# Replacements in a minibinder against arsenate reductase

The target is arsenate reductase from Gammaproteobacteria.

Target sequence: MITLYGIKNCDTVKKARKWLEKNGIDYQFHDFREDGMGNVPLKTWLDKFGWQEVLNRRSTSWRALTDEQKNGMDNDAAFALASETPTLIRRPVTTSGDTTHFGFKEAEFTQLAG

Starting binder: SRLDALILRALLSPDFKEGAAILEEAIKVALGEGATASVIMDAFVRNYQAVKRHGRLSAKERRRLEDLQDAFDAMMDDVKDQQ

Computed backbone of the complex, before any changes:
């Protein structure tokens, strides 16, 4: 079972969904805003990969954080901040069994088709 | 500045498509005047925070602003990747 997490209007999420549909791959989509953060396994992602992998440090959401917030960042702080501001999370997040991928990389998605 | 004025106009636009077009113009103008990606991102962040702090935003308006933020991030990723 493939689940794609993100925000439906985000360009990279749209690219990922179109790619999966073009290749006939069944998936479920979870929108952080429309479907809420309560059933998102954000803590699991943070525990397994760390906040540096989960958060998008290239984003304006990251840039808007204070120097104190950035310098004091850890998994607990990331959980709180991203739960309130899901635009901080790298998108899409794709889960398939025990595997998790951040962002849209065609090479990783090609493995799903195989 | 002209950059700030364009960004603010985009964020206050009631239509996402119009706001996104204004953001694209703002980026092109600023780059043409020699602004760095960092300067453009700082200007967006200041105006975005000001709009969120100043207004009583409906859920629909908050979602539109977040969509504009995501669009701006995507445009700036393209700028950074082409440099």
């Amino acid at each position: 079972m493939i689940t794609l997490y993100g925000i439906k209007n985000c360009d990279t999420v749209k690219k990922a969904r179109k790619w999966l549909e073009k290749n006939g791959i069944d998936y479920q989509f979870h929108d952080f805003r429309e479907d809420g953060m309560g059933n998102v396994p954000l803590k699991t992602w943070l525990d397994k990969f760390g906040w540096q992998e989960v958060l998008n440090r290239r984003s304006t959401s990251w840039r808007a954080l204070t120097d104190e917030q950035k310098n004091g960042m850890d998994n607990d702080a990331a959980f709180a901040l991203a739960s309130e501001t899901p635009t901080l999370i790298r998108r899409p997040v794709t889960t398939s069994g025990d595997t998790t991928h951040f962002g849209f990389k065609e090479a990783e998605f090609t493995q799903l088709a195989g | 500045s002209r950059l700030d004025a364009l960004i603010l106009r985009a964020l206050l636009s009631p239509d996402f498509k119009e706001g996104a077009a204004i953001l694209e113009e703002a980026i092109k103008v600023a780059l043409g005047e020699g602004a760095t990606a960092s300067v453009i991102m700082d200007a967006f962040v200041r105006n975005y925070q000001a709009v969120k702090r100043h207004g009583r935003l409906s859920a629909k308006e908050r979602r539109r602003l977040e969509d504009l933020q995501d669009a701006f991030d995507a445009m700036m990723d393209d700028v950074k990747d082409q440099q």

All structures and binding effects here are computed predictions, not measurements.

## D42W

Binder D42, on helix 3, forms a salt bridge with target R63. Replacing it with tryptophan gives a large predicted loss. The mutant cannot be placed reliably on the target; trading a charge pair for a bulky ring is a plausible cause.

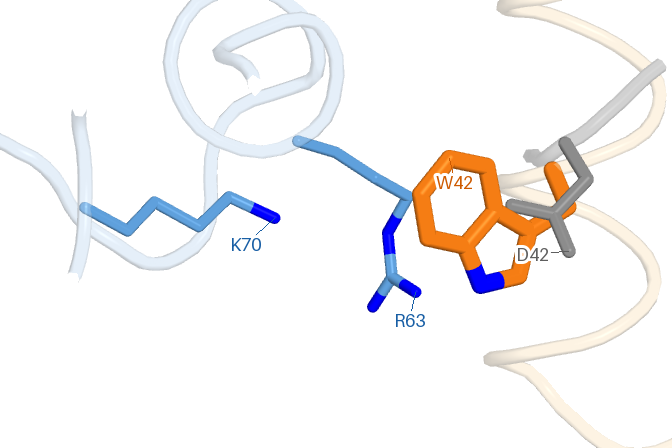
D42W near target R63 and K70, with the old side chain gray, the new one orange and target residues blue. Here and below, any dashes link polar atoms that lie close in one sampled model; the discussion ignores those that don't recur across predictions.

## M41I/D67T/D70F

M41 on helix 3 rests against target T60 and R63. On helix 4, D67 hydrogen-bonds to target N9 and pairs with R33, while D70 pairs with target R91. The predicted loss is large, and the binding geometry becomes uncertain. Removing both acids may matter, but no single replacement can be blamed.

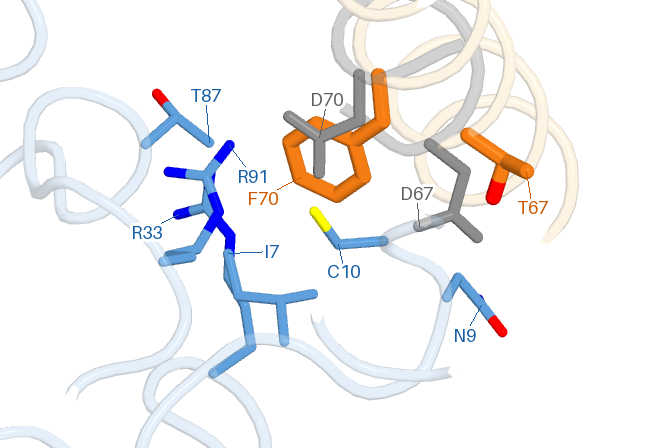
D70F and D67T with target I7, N9, C10, R33, T87 and R91.

## M41D/D77Q/K80D

M41 contacts target T60 and R63, while helix 4 holds target R58 through a salt bridge from D77 and a hydrogen bond from K80 to its backbone. This mutant also shows a large predicted loss. No dependable complex emerges, so lost packing and a weaker hold on R58 are only guesses.

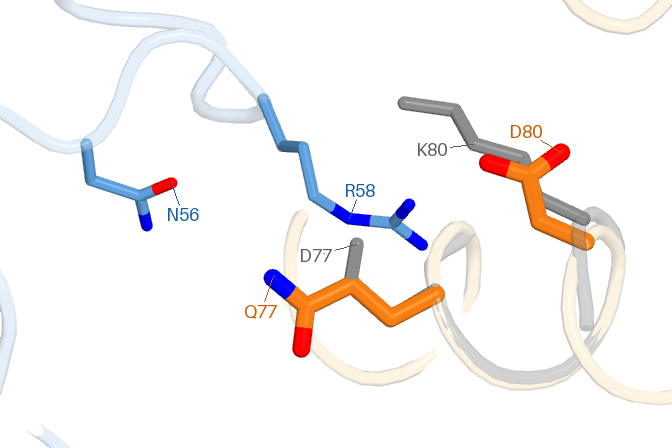
D77Q and K80D overlaid on the earlier design's pose, near target N56 and R58.

## A20R

A20, on binder helix 2, has no consistent contact with the target. Arginine brings a predicted gain and joins the parent sequence. It only grazes target D11, but a long, positive side chain probably benefits from reaching toward that acid.

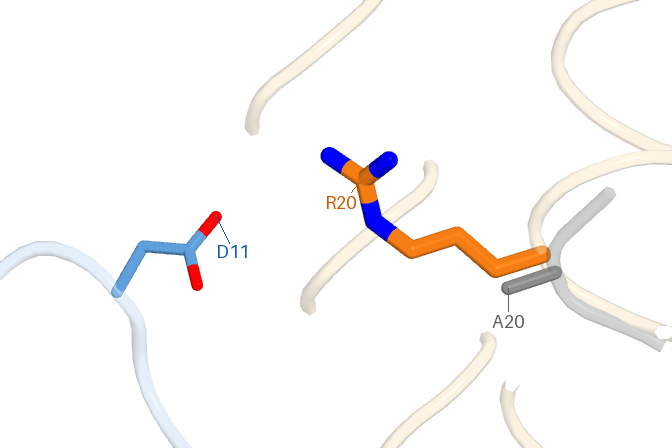
A20R beside target D11.

## A74E

A74 on helix 4 brushes target D11. With glutamate, the prediction is essentially unchanged, so alanine stays. E74 lies against D11 and hydrogen-bonds to target T12 and its backbone, but repulsion between the acids may cancel that benefit.

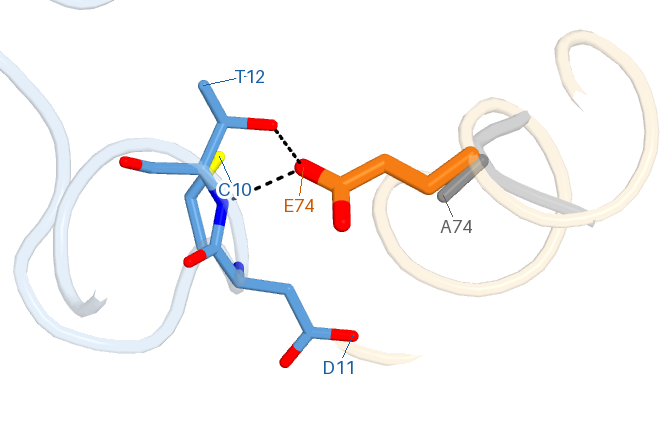
A74E with target C10, D11 and T12.

## Q82N

Q82, near the binder's C-terminus, makes no lasting target contact. Shortening it to asparagine is predicted to be neutral, and the parent sequence stands. N82 also stays clear of the target, which likely explains the result.

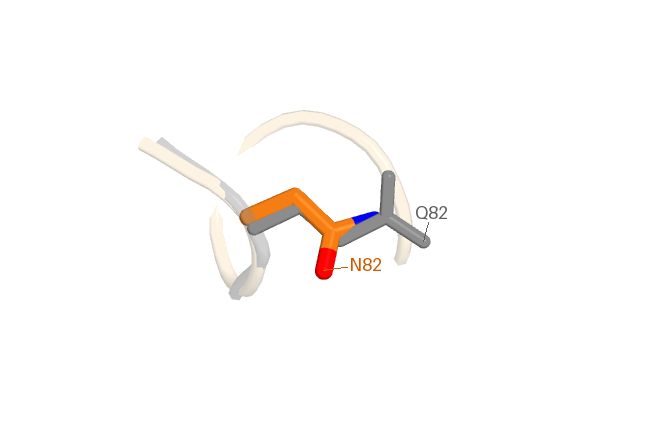
Q82N, with no target residue close enough to draw.

## S38W/D42Q/Q49M

On helix 3, S38 hydrogen-bonds to target R63, D42 pairs with the same arginine, and Q49 skims target A64. Together the replacements cause a large predicted loss. W38 hardly reaches R63, Q42 offers a hydrogen bond in place of the salt bridge, and M49 remains marginal. A weaker polar grip on target R63 is the likely problem.

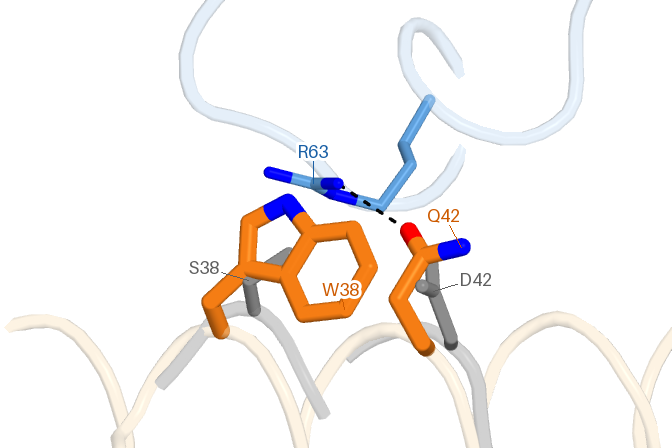
S38W and D42Q around target R63.

## D70I

Binder D70 forms a salt bridge with target R91. Isoleucine yields a predicted gain, so the parent sequence now carries A20R/D70I.

I70 nestles against target I7, C10 and T87. Binder E66 also picks up contact with T87, while the binder's own R63 loses a backbone hydrogen bond with target R33. Covering this fairly nonpolar patch seems worth more than the charge pair. The earlier D70F came with other replacements, so it cannot tell us whether a ring fits here.

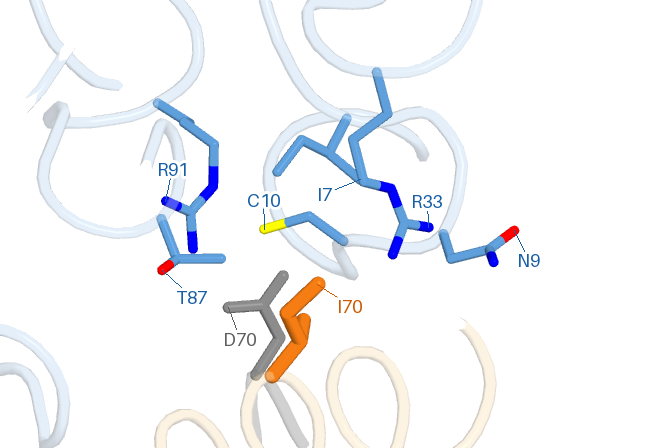
D70I among target I7, N9, C10, R33, T87 and R91.

## F44I/V45M/E66Q

Binder F44 sits against target T60, and V45 against T60, R63 and A64. Binder E66 pairs with target R33 and touches T87. A large predicted loss follows. I44 keeps little contact with T60, M45 retains valine's partners, and Q66 reduces the salt bridge to a hydrogen bond and packing. Binder S38 also loses its backbone hydrogen bond with target R63. Poorer coverage of T60 and the missing charge could both contribute.

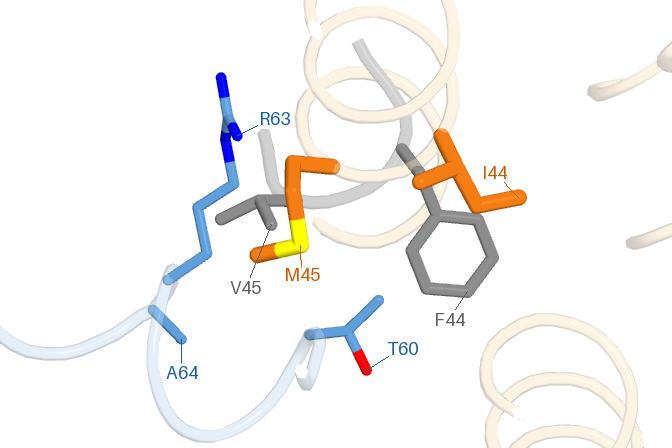
V45M and F44I with target T60, R63 and A64.

## D42L/Q49F/E66Y

Binder D42 and E66 pair with target R63 and R33 respectively, and Q49 lightly touches target A64. The result is a large predicted loss. All the new side chains find packing on the target: L42 with R63, F49 with A64, and Y66 with I7, R33 and T87. That apparently cannot repay the lost salt bridges and binder M41's lost contact with target R63.

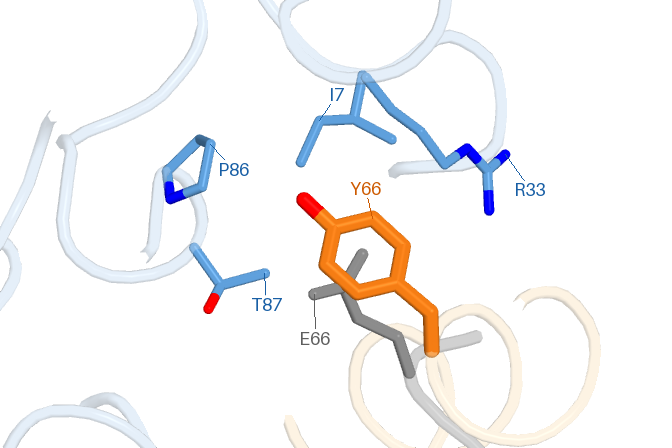
E66Y with target I7, R33, P86 and T87.

## D73S

D73 on helix 4 lies against target S59 and T60, hydrogen-bonding to the threonine's side chain and backbone. Serine alone produces a large predicted loss. It keeps those hydrogen bonds but loses the packing, suggesting that aspartate's reach, or its strength as a charged acceptor, matters.

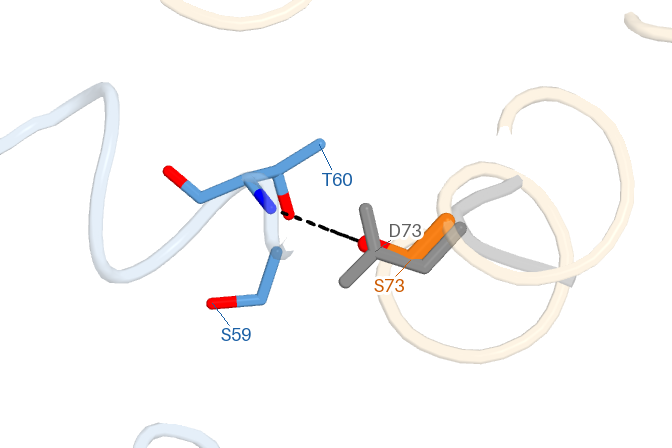
D73S beside target S59 and T60.

## F44L/Q49M/D73P

Binder F44 and D73 both engage target T60, with Q49 at the edge of target A64. Here too the predicted loss is large. L44 has no stable contact, M49 stays peripheral, and P73 only grazes target R58 and T60. Binder M41 and V45 also let go of T60. Proline cannot reproduce aspartate's hydrogen bonds and may distort helix 4, though its effect is not isolated.

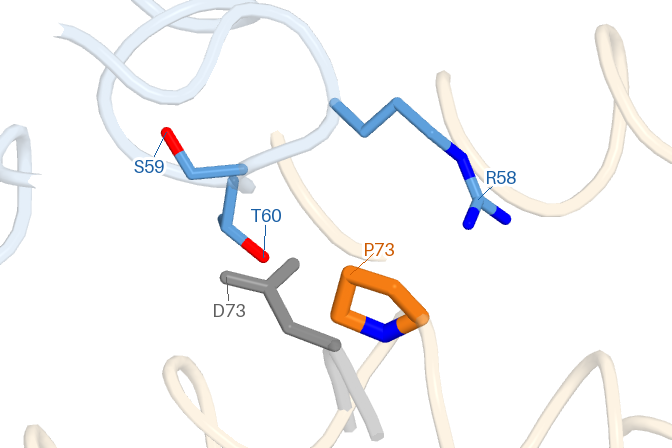
D73P near target R58, S59 and T60.

## F44N

The ring of binder F44 leans on target T60. Swapping it for asparagine leads to a large predicted loss. N44 gains a hydrogen bond to T60, but binder M41 and V45 lose their packing there and Q69 loses its hydrogen bond. The ring probably helps organize the whole cluster around this threonine.

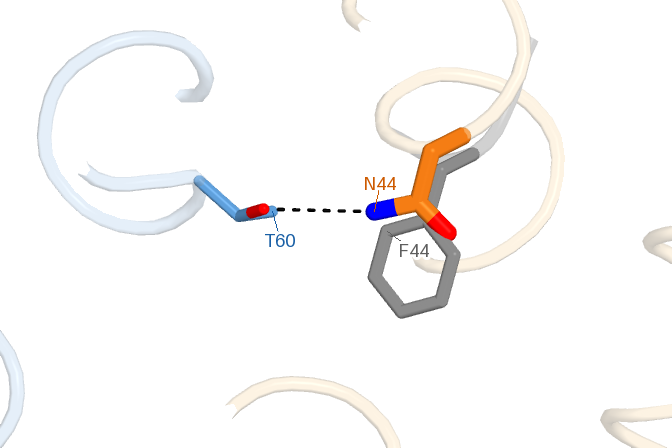
F44N beside target T60.

## D42R/F72V/D77P

Binder D42 pairs with target R63, F72 contacts target T60, and D77 pairs with target R58. The combination suffers a large predicted loss. R42 puts positive charge beside R63, V72 scarcely reaches T60, and P77 disengages. Binder K80 and D81 also lose their polar links to R58. Repulsion and a proline within the helix are both plausible causes.

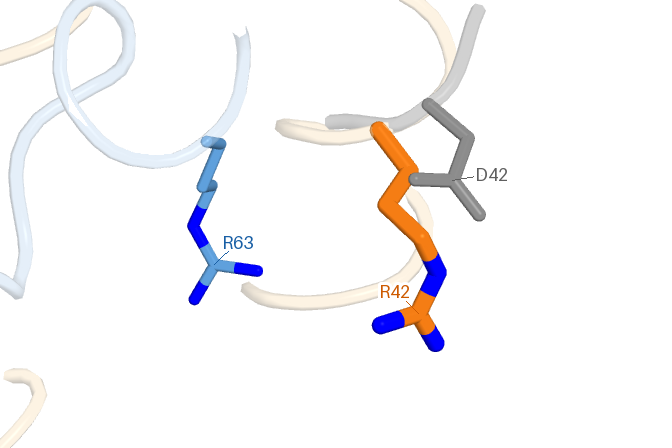
D42R beside target R63.

## F72Y

F72 on helix 4 rests against target T60. Tyrosine makes no appreciable difference to predicted binding and is not kept. Its contact with T60 is lighter, so close packing from this position may be dispensable, at least while a ring remains.

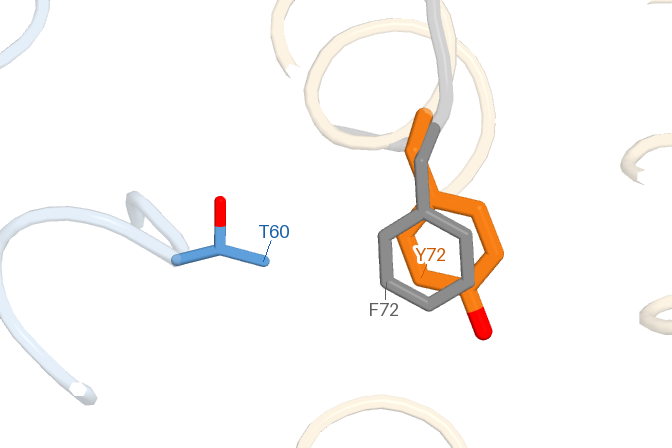
F72Y beside target T60.

## F16V/A74E/Q82N

Binder F16, on helix 2, and Q82 have no regular target contact, while A74 brushes target D11. This mutant delivers a predicted gain, and all three replacements enter the parent sequence.

V16 and N82 remain off the interface. E74 fits against target C10 and D11 and, despite the nearby like charge, hydrogen-bonds to the D11 and T12 backbone and the T12 side chain. Backbone NH groups at the start of a helix often suit a carboxylate, which may help here. However, A74E and Q82N were each neutral alone, before D70I, and F16V is untested alone, so the source of the gain is unresolved.

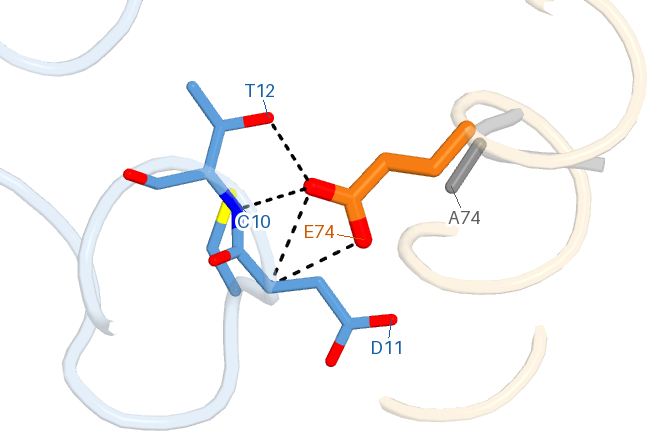
A74E in the combined mutant, with target C10, D11 and T12.

## What the predictions favor

The best design is F16V/A20R/D70I/A74E/Q82N, a large predicted gain over the start, with a confidently modelled interface.

Final binder: SRLDALILRALLSPDVKEGRAILEEAIKVALGEGATASVIMDAFVRNYQAVKRHGRLSAKERRRLEDLQIAFDEMMDDVKDNQ

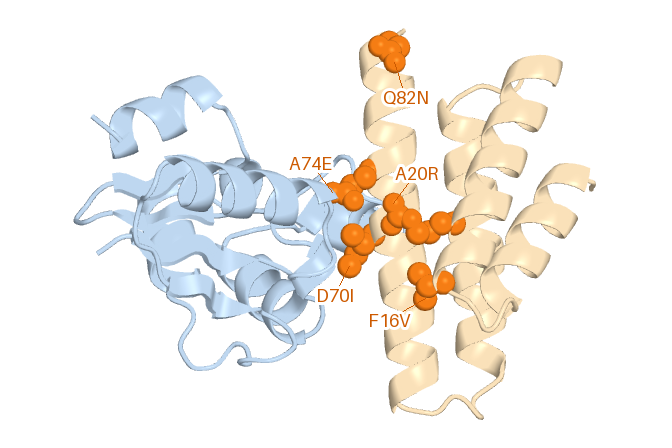
The final complex, with the target pale blue, the binder pale orange and side chains that differ from the start as orange spheres.

The predictions favor binder acids facing the target's arginines: D42 for R63, E66 and D67 for R33, and D77 and D81 for R58. Of these, only D42 is tested alone, and D81 is never varied. Position 70 is the exception, where isoleucine against target I7, C10 and T87 is preferred to a salt bridge.

Around target T60, they favor a large aromatic side chain at binder position 44 and aspartate at 73, supported by M41, V45 and Q69. Position 72 accepts phenylalanine or tyrosine. Near target D11, they favor binder R20, which forms a salt bridge with it in the final model, and accommodate E74.

The things to avoid are bulky or positive residues at position 42, smaller side chains at 44 or 73 and, on evidence from combined mutants only, prolines in helix 4.